Side-chain changes in a minibinder against a DUF982 domain-containing protein

A tyrosine stood out on one strand of the target, a DUF982 domain-containing protein from the Rhizobium/Agrobacterium group. An arginine and an isoleucine followed it, and the site extended to the N-terminal loop, a nearby helix and a strand near the C-terminus.

Target sequence: MDMKIWDHPVTLEMYGHGHYRIVTSAKEASKVLNNEWPIRHGIFYEKALEMCRSALKGTVEPEESRLQFLKAAEEADIQIVSH

Starting minibinder, 94 residues: EAEEAELEGLTDAERRRKVEELLEEGRRELEKYNRLAAELREREDEAGLRKAKRAAVAILIKLYERAHRVARYTGDEKLIERVADFFEAILSGI

Predicted starting complex, target first:
Amino acid sequence: MDMKIWDHPVTLEMYGHGHYRIVTSAKEASKVLNNEWPIRHGIFYEKALEMCRSALKGTVEPEESRLQFLKAAEEADIQIVSH
Amino acid sequence: EAEEAELEGLTDAERRRKVEELLEEGRRELEKYNRLAAELREREDEAGLRKAKRAAVAILIKLYERAHRVARYTGDEKLIERVADFFEAILSGI
């Protein structure tokens, strides 16, 4: 219900060129990691899932989930277009 | 900061209208890109098409970021989500 909106949304270019994904919240980031991520492994992938879950529970700040999501994107070689 | 002060001075109705104006501006940018892209494709100008796409994406992302900021001041998470979905759909058209 509470999406944990980020002050600074993240725009990714996924699946190669021209496929843009805008991520605005810990809730949306969790869905993207679970359903649309090009890899299902990695230290930062696992950490991002954990931080998104924690942000949704209110045990960490939403910004922490955003920072870990960015690291997961770098780990997966996803182009970060804006953040 | 200067924009925060301006947005804090608006009513929620004014904020929602500003969001709608930014969404409409995004539609016009997509239409402008589509016309330019069609011309460039007819001329087989692949380098020009890549440049036009990059320029359009940059403008649309800035419009999105502005619209997101305004929508956030309403506290309406459904509006915030709608803004993101709208611009994502527009970017998908490029």
């Amino acid at each position: 219900m509470d999406m944990k909106i980020w002050d600074h949304p993240v725009t990714l270019e996924m699946y190669g060129h021209g496929h843009y994904r805008i991520v605005t919240s810990a809730k949306e980031a969790s869905k993207v990691l679970n359903n649309e991520w090009p890899i299902r492994h990695g230290i930062f992938y696992e950490k991002a899932l954990e931080m998104c879950r924690s942000a949704l529970k209110g045990t960490v700040e939403p910004e922490e989930s955003r920072l870990q999501f960015l690291k997961a994107a770098e780990e997966a070689d996803i182009q970060i277009v804006s953040h | 900061e200067a924009e925060e002060a301006e947005l804090e001075g608006l009513t929620d109705a004014e904020r929602r209208r500003k969001v709608e104006e930014l969404l409409e501006e995004g539609r016009r940018e997509l239409e402008k890109y589509n016309r330019l892209a069609a011309e460039l494709r007819e001329r087989e100008d692949e380098a020009g098409l890549r440049k036009a796409k990059r320029a359009a994406v940059a403008i649309l992302i800035k419009l999105y970021e502005r619209a997101h900021r305004v929508a956030r001041y309403t506290g309406d998470e459904k509006l915030i989500e709608r803004v993101a979905d709208f611009f994502e759909a527009i970017l998908s058209g490029i």

All structures and effects on binding here were computed from a model's assessment of the interface, and none was measured.

The starting binder met the target with its third and fourth helices. The target's tyrosine, Tyr20, lay against binder Val57 and Leu91, and its neighbours Arg21 and Ile22 met binder Glu88. Binder His68, Arg72, Glu77, Ile80 and Glu81 lined the target's N-terminal loop. Each step changed the reference, meaning the best design so far, and was compared with it.

The first entry, E81Q+E88F, was a large predicted regression from the reference. On helix 4, Glu81 had rested against target Met3. Glu88 had touched target Arg21 and Ile22 and formed a salt bridge with the arginine, although it also lay near the like charge of target Glu28. The variant could not be placed reliably on the target. Losing the salt bridge may have mattered, but the two changes were not separated.

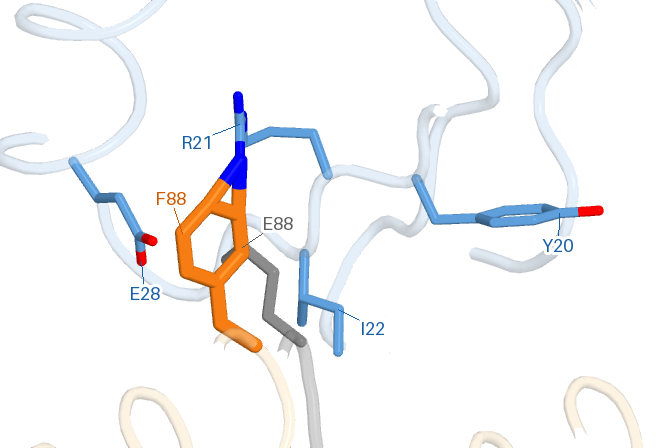
E88F, with the old side chain in gray, the new one in orange, and target Tyr20, Arg21, Ile22 and Glu28 in blue. Only one of the repeated predictions is pictured each time, with dashes for its possible hydrogen bonds; a bond that most other predictions lack is treated as absent in the text.

Next came E77H+E88A, and predicted affinity worsened sharply. Glu77, also on helix 4, had lain against target Met3 and hydrogen-bonded to its backbone. Histidine offered a different hydrogen-bonding geometry there, and alanine at 88 had no charge to pair with target Arg21. With no dependable model of the complex, either change could have been responsible.

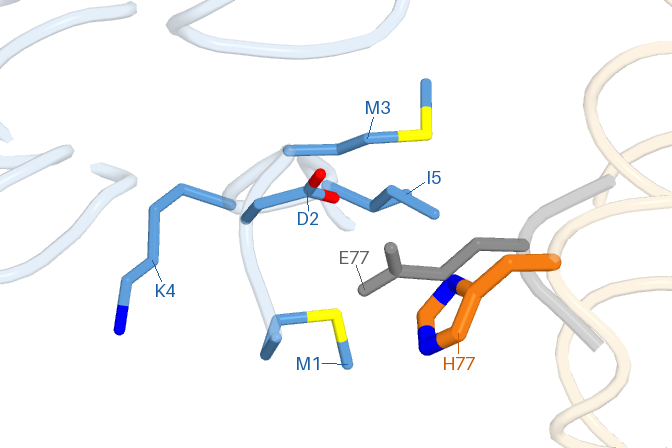
E77H beside target residues Met1 through Ile5.

In silico, the affinity of K53N+A84L fell far below that of the reference. Lys53 on helix 3 had only grazed target His17, Gly18 and Tyr20, and Ala84 on helix 4 had just reached target Ile22 and Thr24. The variant's placement was uncertain, and such faint original contacts did not explain so large a loss.

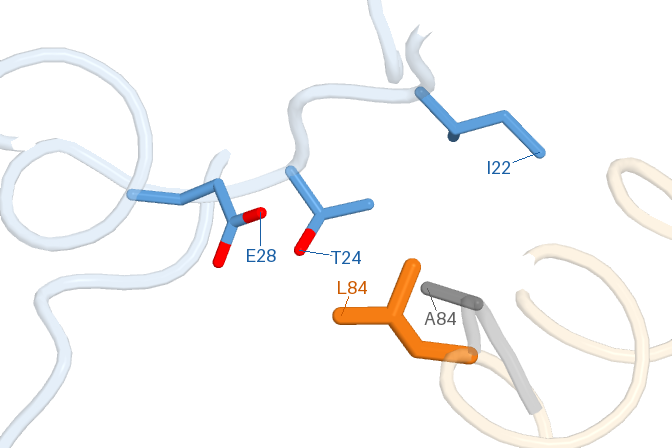
A84L with target Ile22, Thr24 and Glu28.

For E77L+E81W, the computed consequence was much worse binding. Both glutamates had contacted target Met3, and no convincing bound arrangement emerged without them. Although leucine and tryptophan often suit a methionine neighbour, leucine's side chain could not replace the hydrogen bond to the target backbone. That was one possible cause, and the tryptophan's bulk was another.

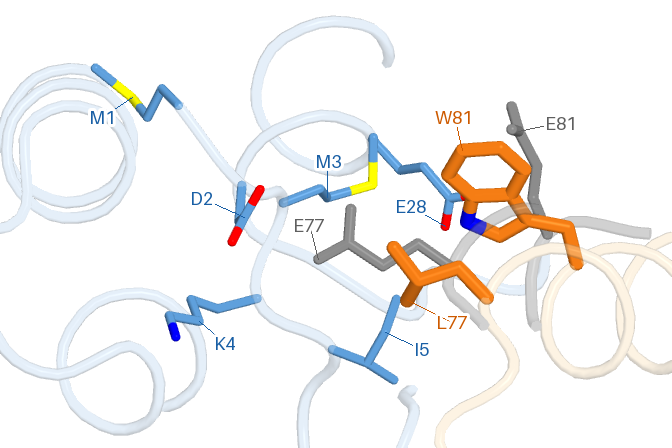
E77L+E81W with target Met1 through Ile5 and Glu28.

A84L alone produced far looser predicted binding than the reference. It left the complex without a trustworthy arrangement, so the leucine was enough to do harm without K53N. Since the alanine's methyl group already brushed target Ile22 and Thr24, there was probably too little room for a larger side chain.

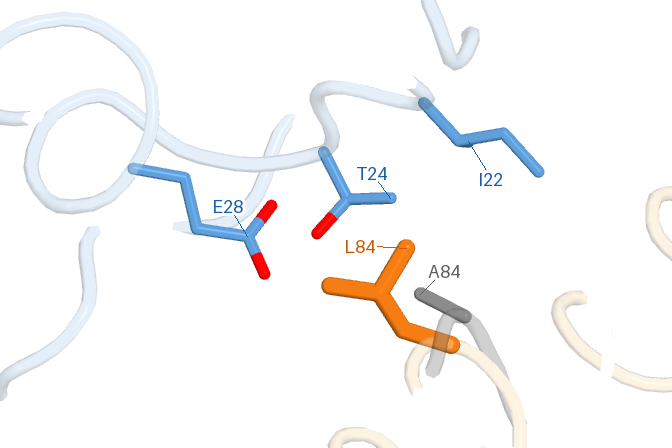
A84L shown against target Ile22, Thr24 and Glu28.

Incorporating E77R was predicted to reduce affinity greatly. Glu77 had sat near target Asp2, so a positive charge might have seemed a better match, yet the variant found no reliable position. A carboxylate can accept a hydrogen bond from a backbone amide, whereas arginine's side chain cannot. Together with the histidine and leucine variants, this suggested that the bond to target Met3 outweighed the nearby repulsion.

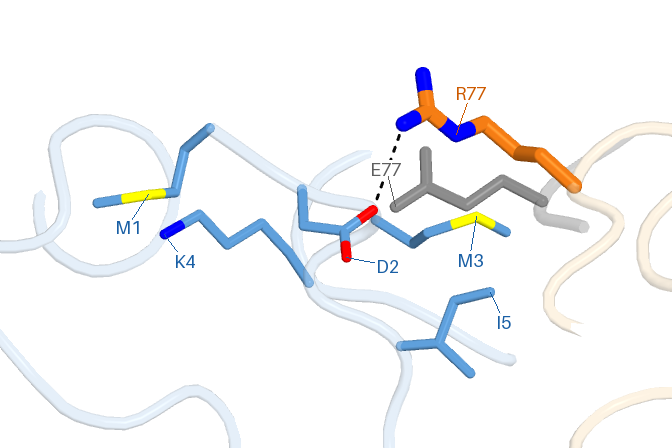
E77R beside target Met1, Asp2, Met3, Lys4 and Ile5.

The entry for R72G+E88D was a predicted regression. Arg72 on helix 3 had formed a salt bridge with target Asp7, and glycine made no lasting contact. Asp88 kept the salt bridge to target Arg21 and stayed near Glu28, but the shorter side chain no longer packed against Arg21 and Ile22. Binder Ile61 also traded target Val81 for Thr11, and binder Tyr64 gained target Thr24. Lost packing at either changed position could have accounted for the decline.

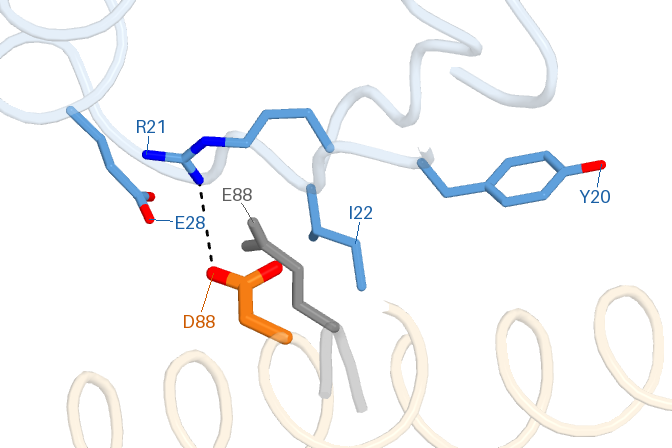
E88D with target Tyr20, Arg21, Ile22 and Glu28.

The next step was Y64W, and modelled affinity worsened. Tyr64 on helix 3 had rested on target Pro9 and Ile22. Tryptophan kept both, reached target Thr24 and hydrogen-bonded to Thr11, while binder His68 also picked up Thr24. These added contacts did not explain the result, though the larger ring may have been awkward to accommodate.

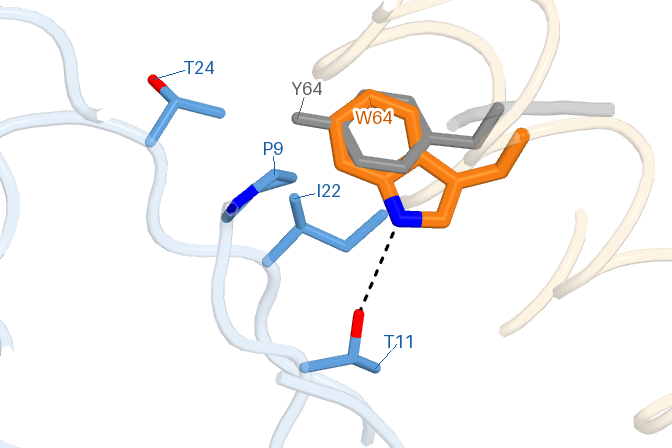
Y64W among target Pro9, Thr11, Ile22 and Thr24.

The computed affinity of A84W declined steeply relative to the reference, which was still the starting design. As with leucine, no credible complex emerged. This strengthened the inference that the space facing target Ile22 and Thr24 suited only a small residue.

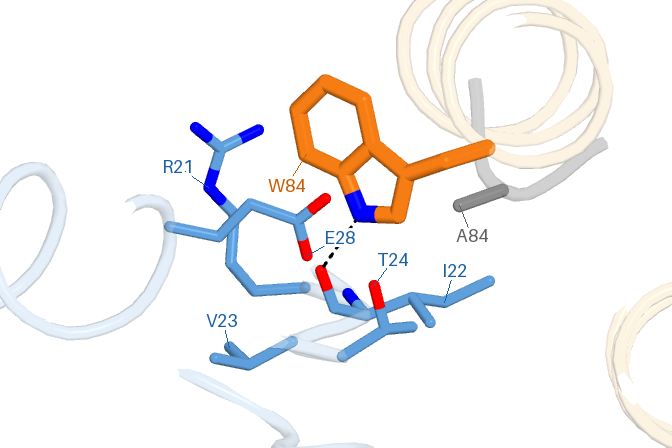
A84W with target Arg21 through Thr24 and Glu28.

With S92N, the predicted consequence was much better binding. Ser92, near the end of helix 4, had made no consistent contact with the target. Asparagine lay against target Tyr20 and hydrogen-bonded to its backbone, probably because its amide could reach a strand that serine's short hydroxyl could not. Binder Glu88 was also no longer close to target Glu28, while binder Leu91 lost its contact with target Ile22. S92N was carried forward in the new reference.

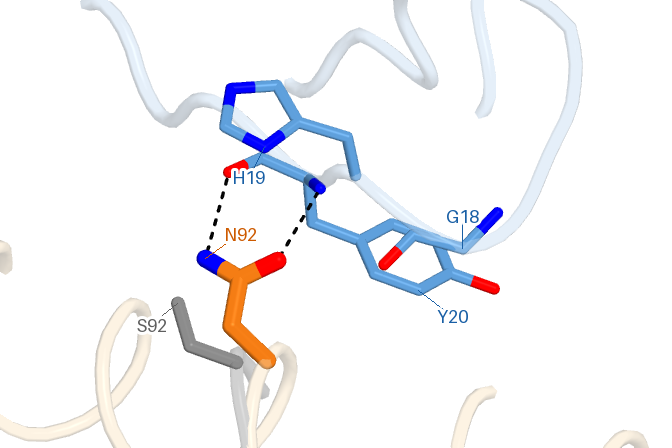
S92N beside target Gly18, His19 and Tyr20.

Compared with that reference, E88P+N92F produced looser modelled binding. Pro88 touched target Ile22, Thr24 and Glu28, but lacked the salt bridge to Arg21 and the hydrogen bond to the Ile22 backbone that Glu88 made in the reference. Phe92 leaned on target Arg21 and gave up the bond to Tyr20. The binder shifted, losing its hydrogen bonds to target Ser82 and Trp6 and bringing its Glu81 near target Asp2. The missing polar contacts were a likely cause, perhaps along with proline's tendency to disturb a helix.

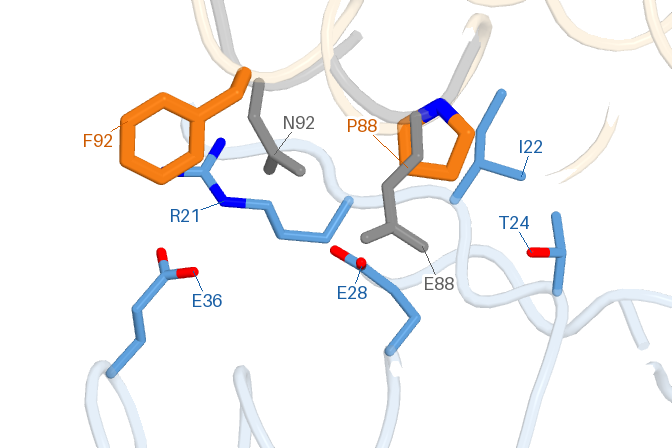
E88P+N92F, with the old binder laid onto the new pose, near target Arg21, Ile22, Thr24, Glu28 and Glu36.

Incorporating R72L+I90L was predicted to boost affinity. In the reference, Arg72 had touched target Ile5, hydrogen-bonded to its backbone and paired with Asp7. Leu72 simply rested against Asp7, so that salt bridge appeared dispensable. Position 90 on helix 4 had no persistent target contact before or after, but neighbouring Leu91 regained target Ile22. Leucine's preference for helices may have helped at either position. Neither change was tested alone, and both passed into the reference.

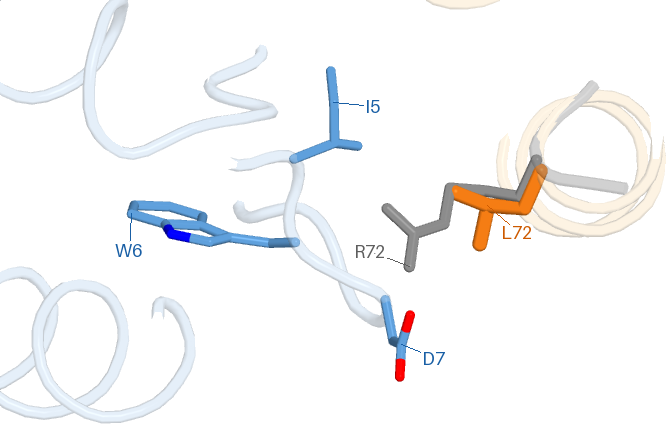
R72L with target Ile5, Trp6 and Asp7.

The entry for I61T showed essentially no predicted change. Ile61 on helix 3 had packed against target Val81, whereas the smaller, more polar threonine only skimmed Val81 and Ser82. That hydrophobic contact seemed to contribute little. The reference kept Ile61.

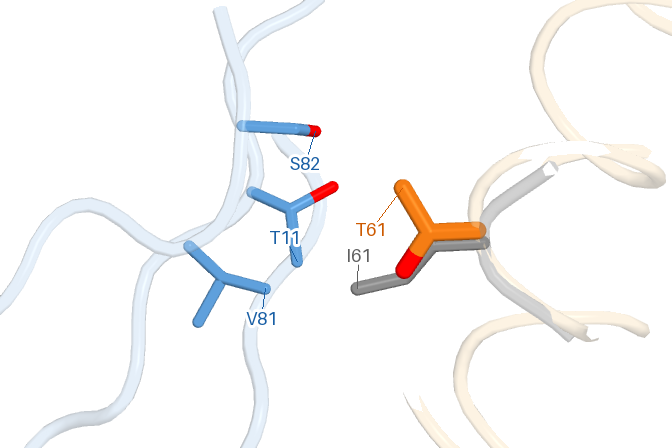
I61T near target Thr11, Val81 and Ser82.

Then came L91Y+N92V, and expected affinity worsened greatly. Tyr91 retained the leucine's contacts with target Tyr20 and Ile22, but Val92 no longer engaged the target, and binder Ile61 lost target Val81. Valine's side chain could not hydrogen-bond to the Tyr20 backbone, which fitted the poorer results with serine and phenylalanine at 92. A cost from the larger residue at 91 remained possible.

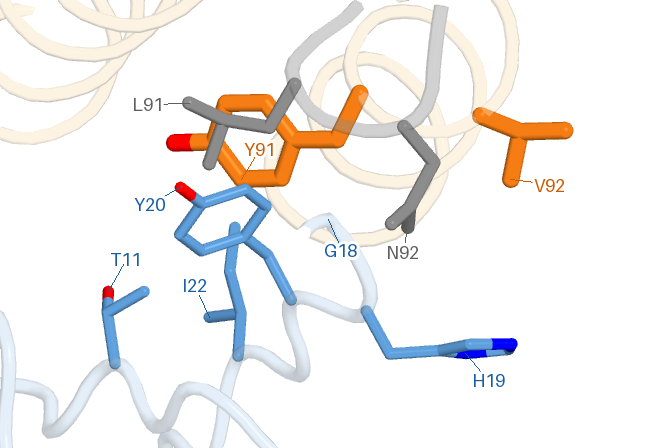
L91Y+N92V with target Thr11, Gly18, His19, Tyr20 and Ile22.

In silico, the affinity of Y64N improved over the reference. Where tyrosine had pressed on target Pro9 and Ile22, asparagine made only glancing contact with those residues and Thr11, and binder His68 gained a contact with target Thr24. That gain had also appeared with the weaker tryptophan variant, so it was unlikely to be the whole explanation. The two results suggested that less bulk at 64 let helix 3 sit more comfortably. Y64N joined the reference.

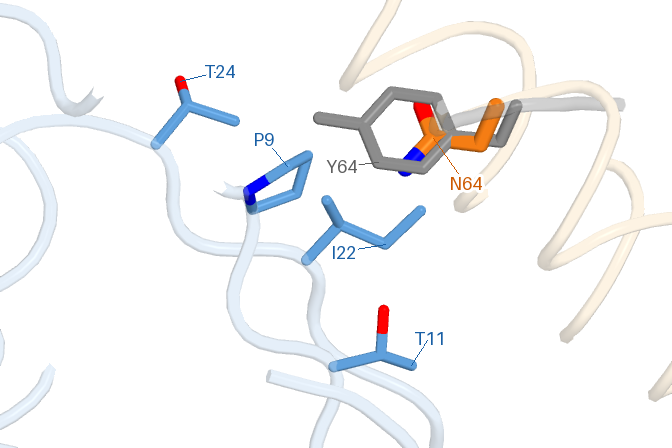
Y64N among target Pro9, Thr11, Ile22 and Thr24.

For V57I, predicted binding held about level. Isoleucine on helix 3 met target Tyr20 as valine had, and its extra carbon brought no evident benefit. Binder Glu81 lost its contact with target Met3 at no apparent cost. The change was not kept.

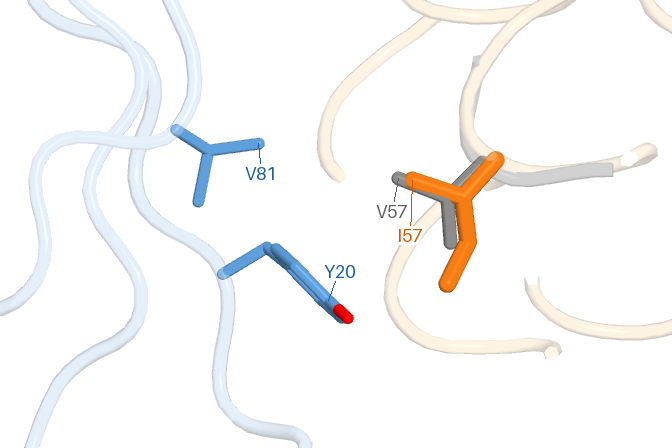
V57I with target Tyr20 and Val81.

V57Y produced modelled binding roughly equivalent to the reference. The new ring also lay against target Tyr20, and binder Glu81 again left target Met3. Position 57 thus seemed to accept aliphatic and aromatic side chains alike, and Val57 stayed.

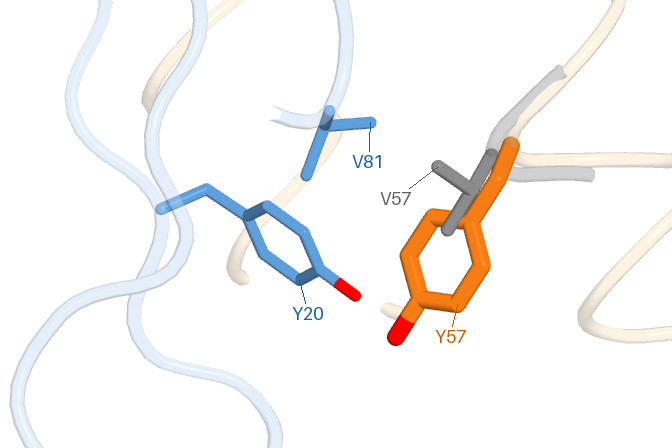
V57Y with target Tyr20 and Val81.

Incorporating E1D+L7E was predicted to leave affinity about the same. Position 1 at the binder's N-terminus and position 7 on helix 1 made no sustained contact with the target in either form, consistent with the neutral result. Neither change was retained.

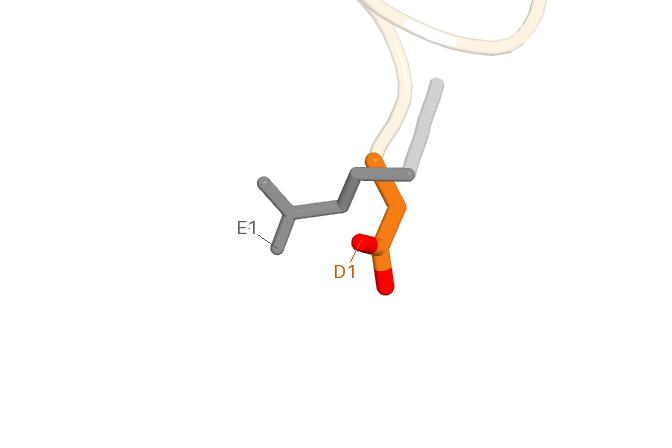
E1D, with no target residue close enough to be drawn.

The best design overall carried Y64N+R72L+I90L+S92N. It was predicted to bind far better than the start, and its interface was modelled with confidence.

Final sequence: EAEEAELEGLTDAERRRKVEELLEEGRRELEKYNRLAAELREREDEAGLRKAKRAAVAILIKLNERAHRVALYTGDEKLIERVADFFEALLNGI

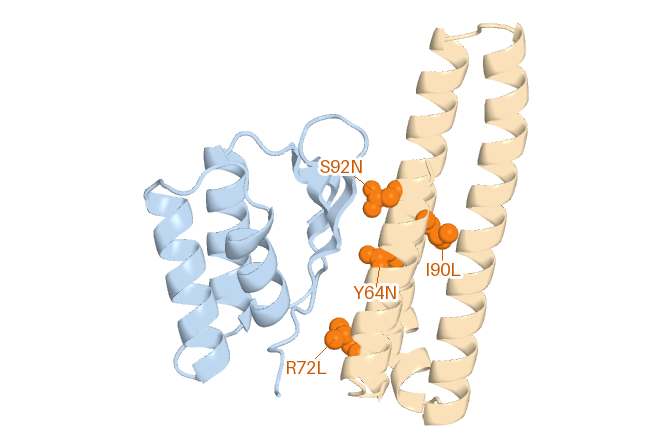
The whole final complex, with the target in pale blue, the binder in pale orange and the side chains that differ from the start as orange spheres.

For this target, the predictions favored a binder that engaged the strand from Tyr20 to Ile22 through both its backbone and its side chains. Asparagine at binder position 92, bonded to the Tyr20 backbone, gave the clearest gain. Glutamate at 88 paired with target Arg21 and bonded to the Ile22 backbone, and every variant that replaced it fared worse, although always alongside a second change. Binder Leu91 supplied hydrophobic contact with the same strand. At the target's N-terminal loop, the predictions favored glutamate at binder position 77, bonded to the Met3 backbone despite nearby Asp2. Binder His68, Ile80 and Glu65 contacted target Trp6, Ile5 and Ser82 respectively, but were never varied.

Elsewhere on the binder, the predictions favored alanine at 84, asparagine over an aromatic ring at 64, and leucines at 72 and 90 taken as a pair, while positions 57 and 61 tolerated the alternatives tried. They argued against bulk at 84 or 64, against reversing the charge at 77, and against trading the polar side chains that reached the target's backbone for hydrophobic ones.